The target was the LPS-assembly lipoprotein LptE from Marinobacter, or possibly one domain of it.

Target sequence: MGKIDVREPEQADYILRLRGFRQDRRASAITVQAAAAEYTLRQTVDMDVLTRDDLPLIAETRLNSSETYRYDETNVLAKQREEEELRQQLYDRLAQQIIFRLAPLTDSRVTQLREQAVKDQEQDTR

Starting nanobody, numbered sequentially along the chain: QVQLQESGGGLVQAGGSLRLSCAASGNTGGINMWGWYRQAPGKEREFVAAIYRDGDTQYADSVKGRFTISRDNAKNTVYLQMNSLKPEDTAVYYCASGGGLYWGQGTQVTVSS

In silico complex, binder last:
């Protein structure tokens, strides 16, 4: 996961940063034979949004997605495919969360923040 | 095209509760992420809470433990239960869906001390 330059047709310039992406899989239920009966898949990423001038637009926040599924030892290949499909669904869910958090950013909002940064810099040089 | 309509706002004393609703109509079959923003007078619109289709939720730190988001997919409606309200929660609350492509008109919540 690296930096992404978020550009909209409305000409707003943002830098979306996605950091610390990780995924894990944990047994969340066990059979009487001490084998896993359920697993929980979890994906996590930290995000923030800055202007190109490093002005914070959205403070760092942690996003996650997770899902529990039953494991069937009698059909391991089918369960591996199901897990792979679930991992893709969790990626898509994280992407939707990121997009939702970008919703309030507009060209006018970015313009206000750039104007304030210019005023702040003028004060510093005086 | 999706239309969102908020309801349930009003005036309440500090410590009280309100429940907001947001009903969706139109082509709603693809709504995965749904949630609430709010805007107080003179402040920027801020994230409050969101819920994904399968029930995953997110909350702003300022409302965790006090607000609960839920959805009823059969009614195409999302709810925000607001408990232990504070004067700082006074704002226009906006429903938003699908990465902010659709916004409601807002419902006023006023919390008096």

All structures and binding effects here were computed, and experiments might tell a different story.

G35L + D56G made a far poorer predicted binder than the starting design, with no reliable placement on the target. The nanobody's Gly35, in CDR1, had just grazed target Phe100, while its Asp56, in CDR2, had packed against target Arg93 and formed a salt bridge with it. Leucine may have been too bulky and glycine removed the charge, but the two effects could not be separated.

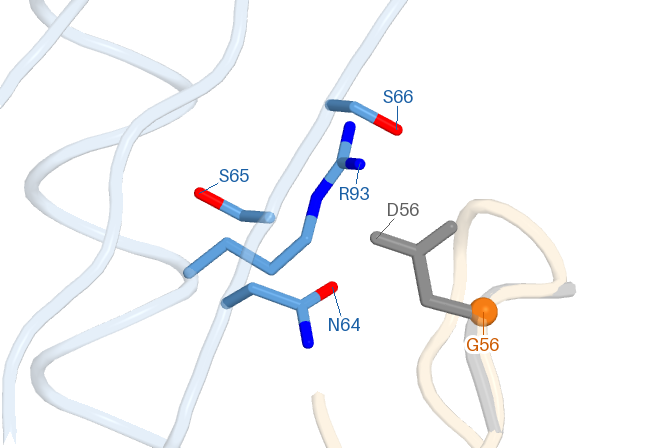
D56G overlaid on the earlier pose near target Asn64, Ser65, Ser66 and Arg93, with the old side chain gray, the new one orange and target residues blue. Dashes in these pictures mark polar contacts in a single prediction; some don't hold up in repeat predictions, and the text doesn't count them.

With Y52H + D56Y, computed binding went up, and this became the best design so far. In CDR2, His52 packed on the target's helical Arg93 and Gln96, as the tyrosine had. Tyr56 gave up the salt bridge but still lay against Arg93, and it reached a target strand, packing on Asn64 and Ser65 and hydrogen bonding to Asn64, including its backbone. The nanobody's Asn32 also came to rest on target Gln96. A ring with a polar tip seemed well suited to spanning helix and strand, although neither mutation was tried alone.

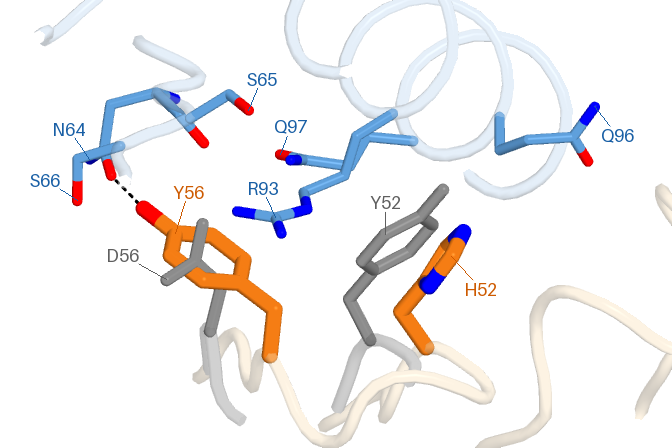
Y52H + D56Y with target Asn64, Ser65, Ser66, Arg93, Gln96 and Gln97.

G99Q left computed binding about the same and was not kept. The CDR3 glycine had only brushed target Ile99, Phe100, Ala103 and Thr106. Glutamine packed on Ile99, and the nanobody's Tyr56 picked up a hydrogen bond to the backbone of target Ser65, but these additions brought no evident benefit.

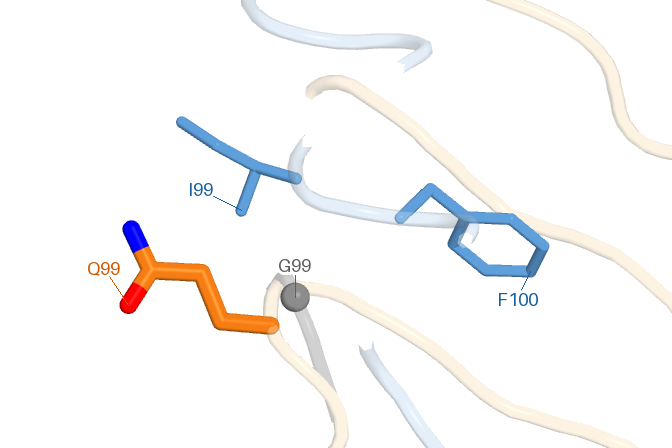
G99Q with target Ile99 and Phe100.

D54G sent computed binding sharply down. Asp54, in CDR2, had formed a salt bridge with target Arg93, and without it the model could not settle on a complex. With the aspartate at binder position 56 already gone, this carboxylate was probably an important partner for the arginine, though glycine may also have loosened the loop.

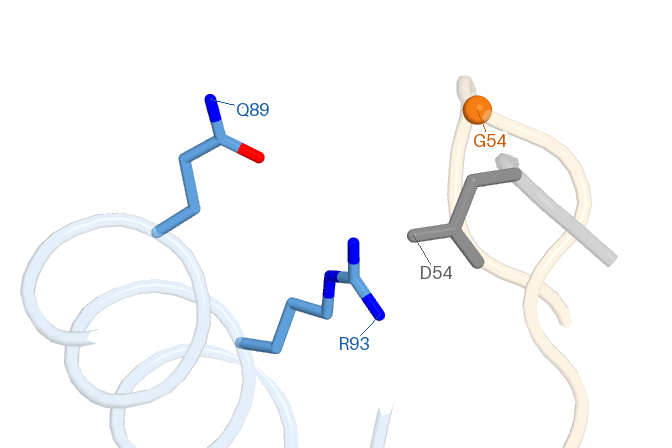
D54G with target Gln89 and Arg93.

G35R was a much poorer predicted binder and had no dependable pose. The nanobody's Gly35 sat at the edge of target Phe100, a ring surrounded by binder Met33, Tyr37, Phe47, Ala50 and Ala96. A long, charged side chain would probably have crowded that largely hydrophobic pocket.

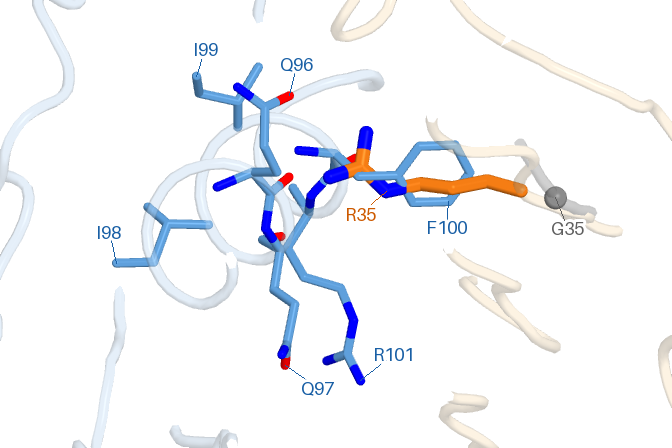
G35R overlaid on the earlier pose, with target Gln96 through Arg101.

Computed binding fell steeply with D54Q + G100Y, and the docking became uncertain. Glutamine kept binder position 54 polar but lacked the charge that had paired with target Arg93. Tyrosine added a large ring in CDR3, where Gly100 had lightly touched target Ala103 and Thr106. The lost salt bridge could have been enough, so little could be concluded about the tyrosine.

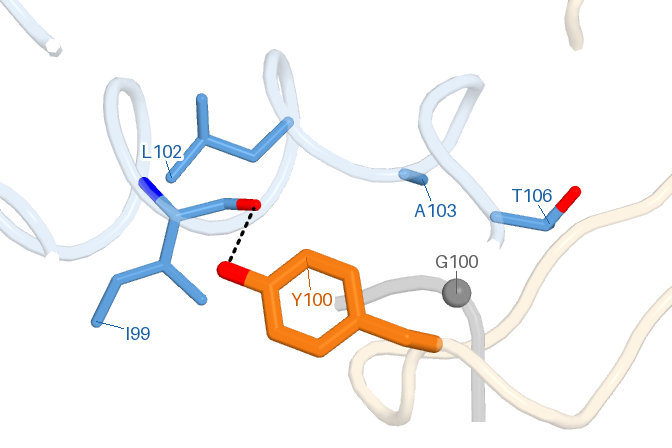
G100Y with target Ile99, Leu102, Ala103 and Thr106.

A50T + S97R gave a far poorer predicted binder, for which no convincing complex emerged. The nanobody's Ala50, in CDR2, had packed on target Phe100, and its Ser97, in CDR3, had skimmed the same residue. Both replacements brought extra bulk and polar groups toward the ring, and either could have been responsible.

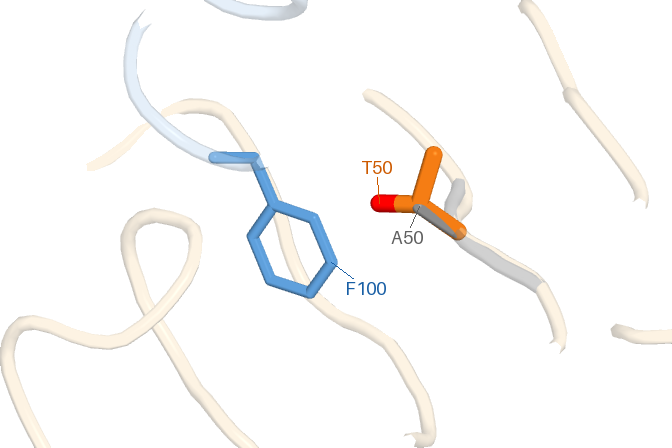
A50T overlaid on the earlier pose beside target Phe100.

G99N made no real difference to computed binding and was set aside. Like the binder's glycine before it, asparagine made only glancing contact with target Ile99, Ala103 and Thr106, and it no longer reached Phe100. The position appeared to have room for a small amide but little use for it.

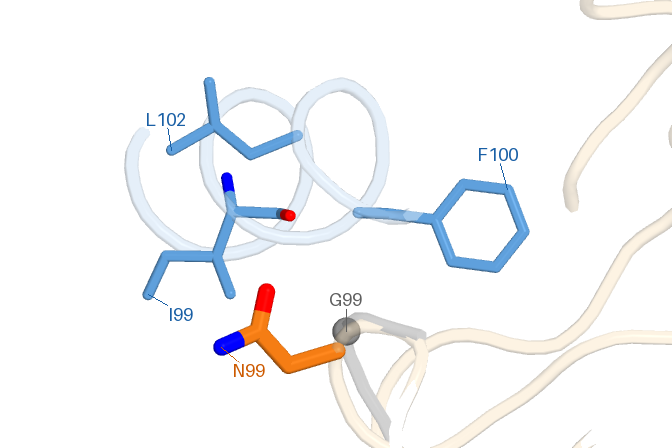
G99N with target Ile99, Phe100 and Leu102.

After G99I, computed binding was essentially unchanged, so the glycine stayed. Isoleucine held no lasting contact with the target, losing even the light touches around Ile99 and Ala103. Since polar and hydrophobic side chains fared alike, binder position 99 probably lay on the fringe of the interface.

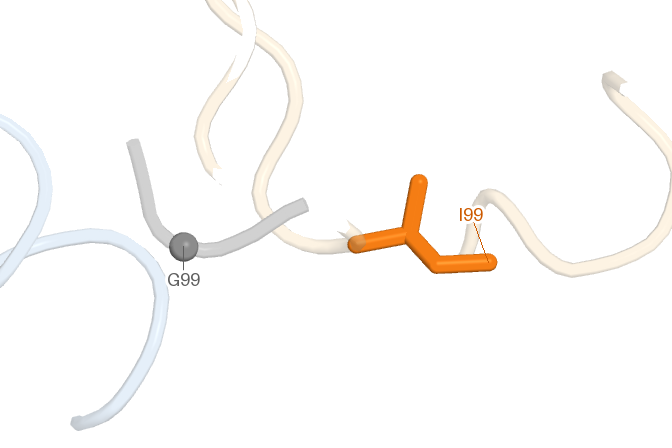
G99I with the old binder laid onto the new pose and no target residue near enough to draw.

Q58R drove computed binding far down and left the nanobody without a trustworthy pose. Its Gln58, in CDR2, had packed on target Gln97 and hydrogen bonded to it. Arginine was longer and would have brought a positive charge near target Arg101, so crowding and repulsion were both plausible causes.

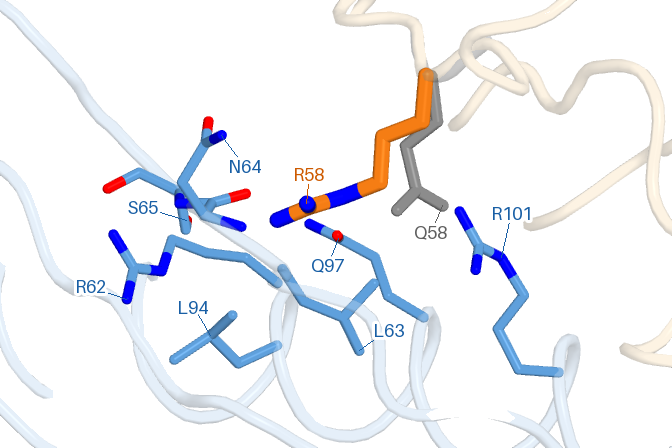
Q58R overlaid on the earlier pose, with target residues including Arg62, Asn64, Gln97 and Arg101.

D54W was a far poorer predicted binder. The salt bridge from the nanobody's Asp54 to target Arg93 was forfeited, and no credible arrangement replaced it. Tryptophan can stack against arginine, but here a ring was apparently no substitute for a negative charge.

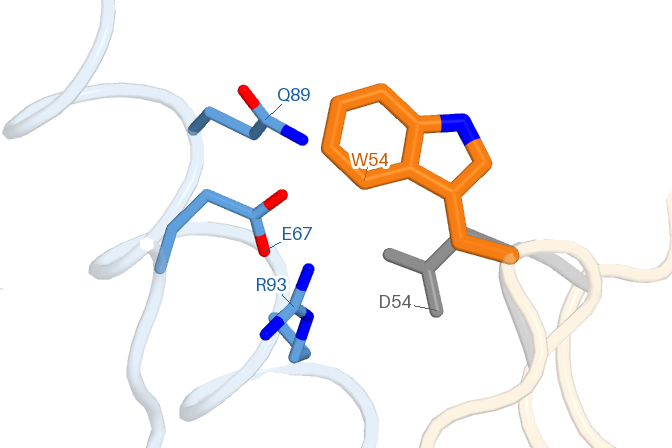
D54W overlaid on the earlier pose, with target Glu67, Gln89 and Arg93.

D54Y also lowered computed binding greatly, leaving the placement unresolved. Tyrosine offered a hydroxyl but could not form the aspartate's salt bridge with target Arg93. Small, polar and aromatic replacements at binder position 54 had all removed that charge, which was the simplest explanation for their shared result.

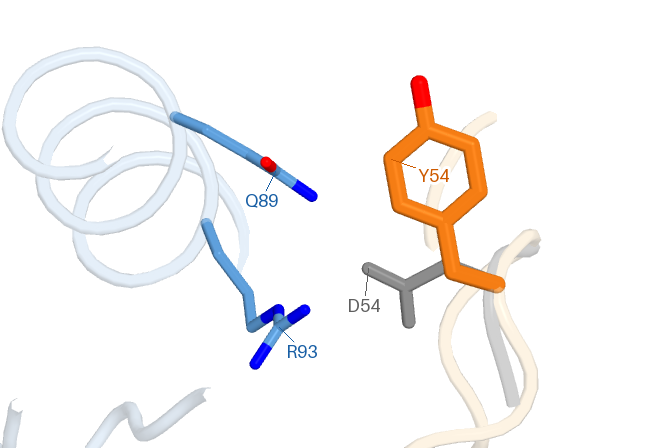
D54Y overlaid on the earlier pose, with target Gln89 and Arg93.

With S97M + G100L, computed binding dropped a long way and no pose could be trusted. In the nanobody's CDR3, Ser97 had only just met target Phe100, and Gly100 had only just met target Ala103 and Thr106. Such faint contacts did not explain so large a loss. The bigger side chains may have collided with the target or reshaped the loop, and neither could be singled out.

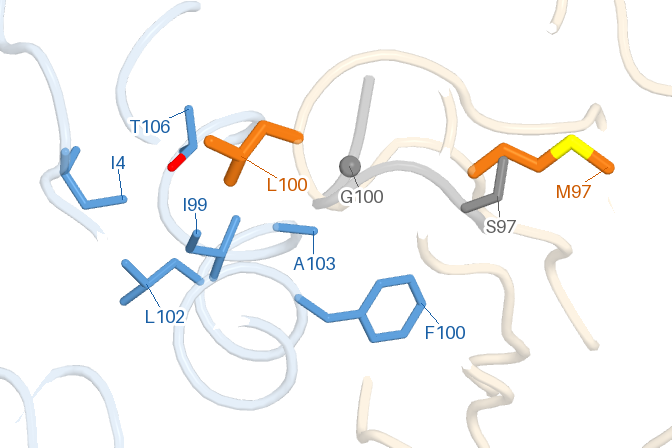
S97M + G100L with target Ile4, Ile99, Phe100, Leu102, Ala103 and Thr106.

Q58N was a better predicted binder and became the best design so far, carrying His52 and Tyr56 with it. Asparagine, one methylene shorter than glutamine, still packed on target Gln97 but lost the hydrogen bond to it. The gains appeared elsewhere in CDR2, where His52 now hydrogen bonded to target Asp92 and Asp54 packed on target Arg93 in addition to their salt bridge. The shorter side chain may have let the whole loop sit more snugly against the helix.

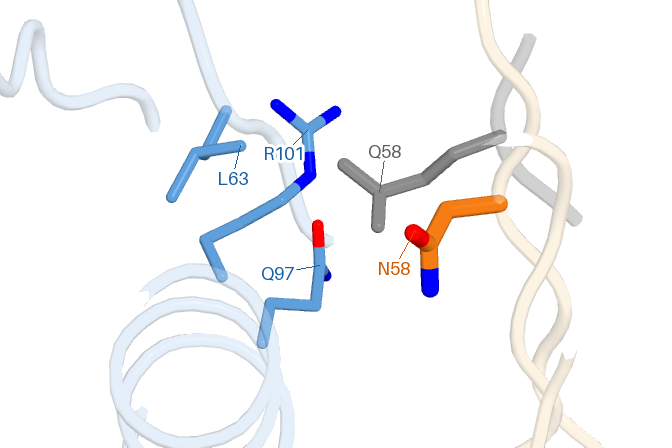
Q58N with target Leu63, Gln97 and Arg101.

G35P took computed binding far below that of the best design so far, with no well-defined complex. Proline would have added a ring where the nanobody's glycine had just cleared target Phe100, and it could also have distorted the backbone. Together with the leucine and arginine variants, this suggested that the site had little room to spare.

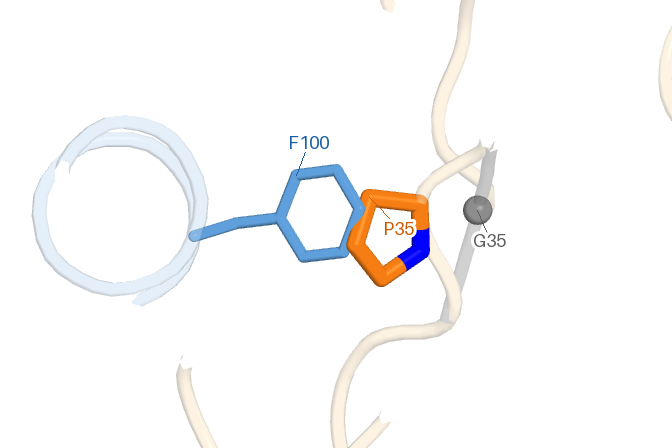
G35P overlaid on the earlier pose beside target Phe100.

H52F + Y56D made a much poorer predicted binder, and its docking was unreliable. Phenylalanine could not supply the hydrogen bond from binder His52 to target Asp92. Aspartate was probably too short to replace binder Tyr56, which by then packed on target Ser65 and Arg93 and hydrogen bonded to Asn64 and to the backbone of Asn64 and Ser66. The starting design had docked with Asp56, however, so that reversion alone might not account for the loss.

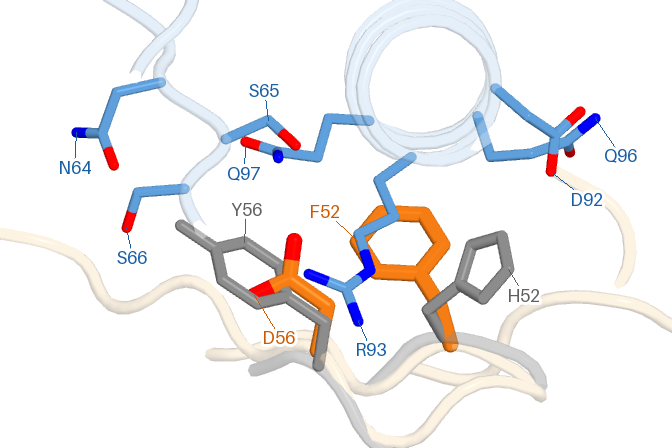
H52F + Y56D overlaid on the earlier pose, with target residues including Asn64, Ser66, Asp92 and Arg93.

Computed binding went down heavily with A50S + Y56R, and the nanobody adopted a different pose in which neither new residue kept a stable contact. Its Ala50 had packed on target Phe100, and its Tyr56 had linked the target's strand to Arg93. Serine would have put a hydroxyl against a hydrophobic ring, and arginine a positive charge beside Arg93, so either might have caused the shift.

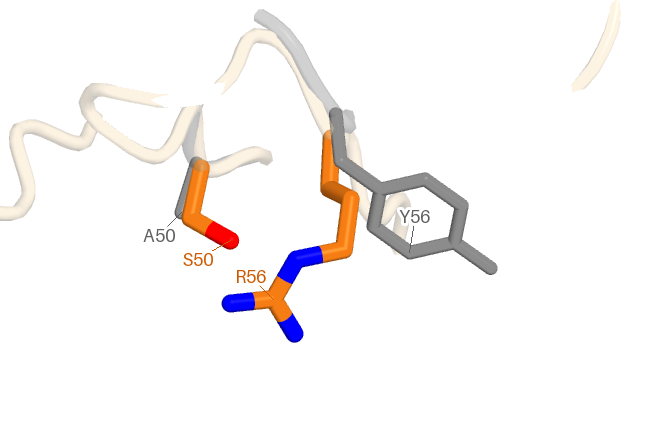
A50S + Y56R with the old binder laid onto the new pose and no target residue near enough to draw.

The best design overall carried Y52H + D56Y + Q58N, all in CDR2. It was a far better predicted binder than the start, although its modelled interface was only moderately confident.

Its sequence: QVQLQESGGGLVQAGGSLRLSCAASGNTGGINMWGWYRQAPGKEREFVAAIHRDGYTNYADSVKGRFTISRDNAKNTVYLQMNSLKPEDTAVYYCASGGGLYWGQGTQVTVSS

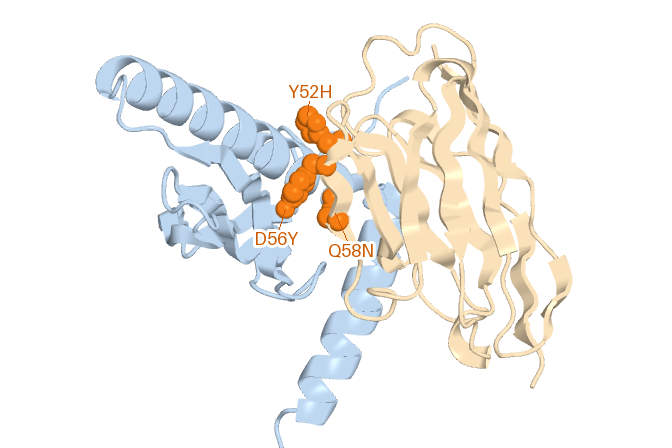
The whole final complex, with the target pale blue, the binder pale orange and the side chains that differ from the start as orange spheres.

For this target, the predictions favored a largely hydrophobic pocket around its Phe100, built from binder Met33, Tyr37, Phe47, Ala50 and Ala96, with Gly35 leaving space. Binder Tyr37 also hydrogen bonded to the backbone of Phe100, while further along binder Trp103 packed on target Ala103 and binder Glu44 paired with target Arg109. Of these binder positions only 35 and 50 were varied, so the case for the rest came from modelled contacts alone.

In CDR2, the predictions favored aspartate at 54 to pair with target Arg93, histidine at 52 to reach target Asp92, tyrosine at 56 to join the helix to the strand at target Asn64 to Ser66, and a short amide at 58 against target Gln97. They argued against losing the charge at binder position 54, replacing Gly35, or putting arginine at 58. With less certainty, because the mutations came in pairs, they also disfavored polar groups at binder position 50, arginine at 56, and bulk at 97 and 100. Binder position 99 accepted each side chain tried, with no predicted gain.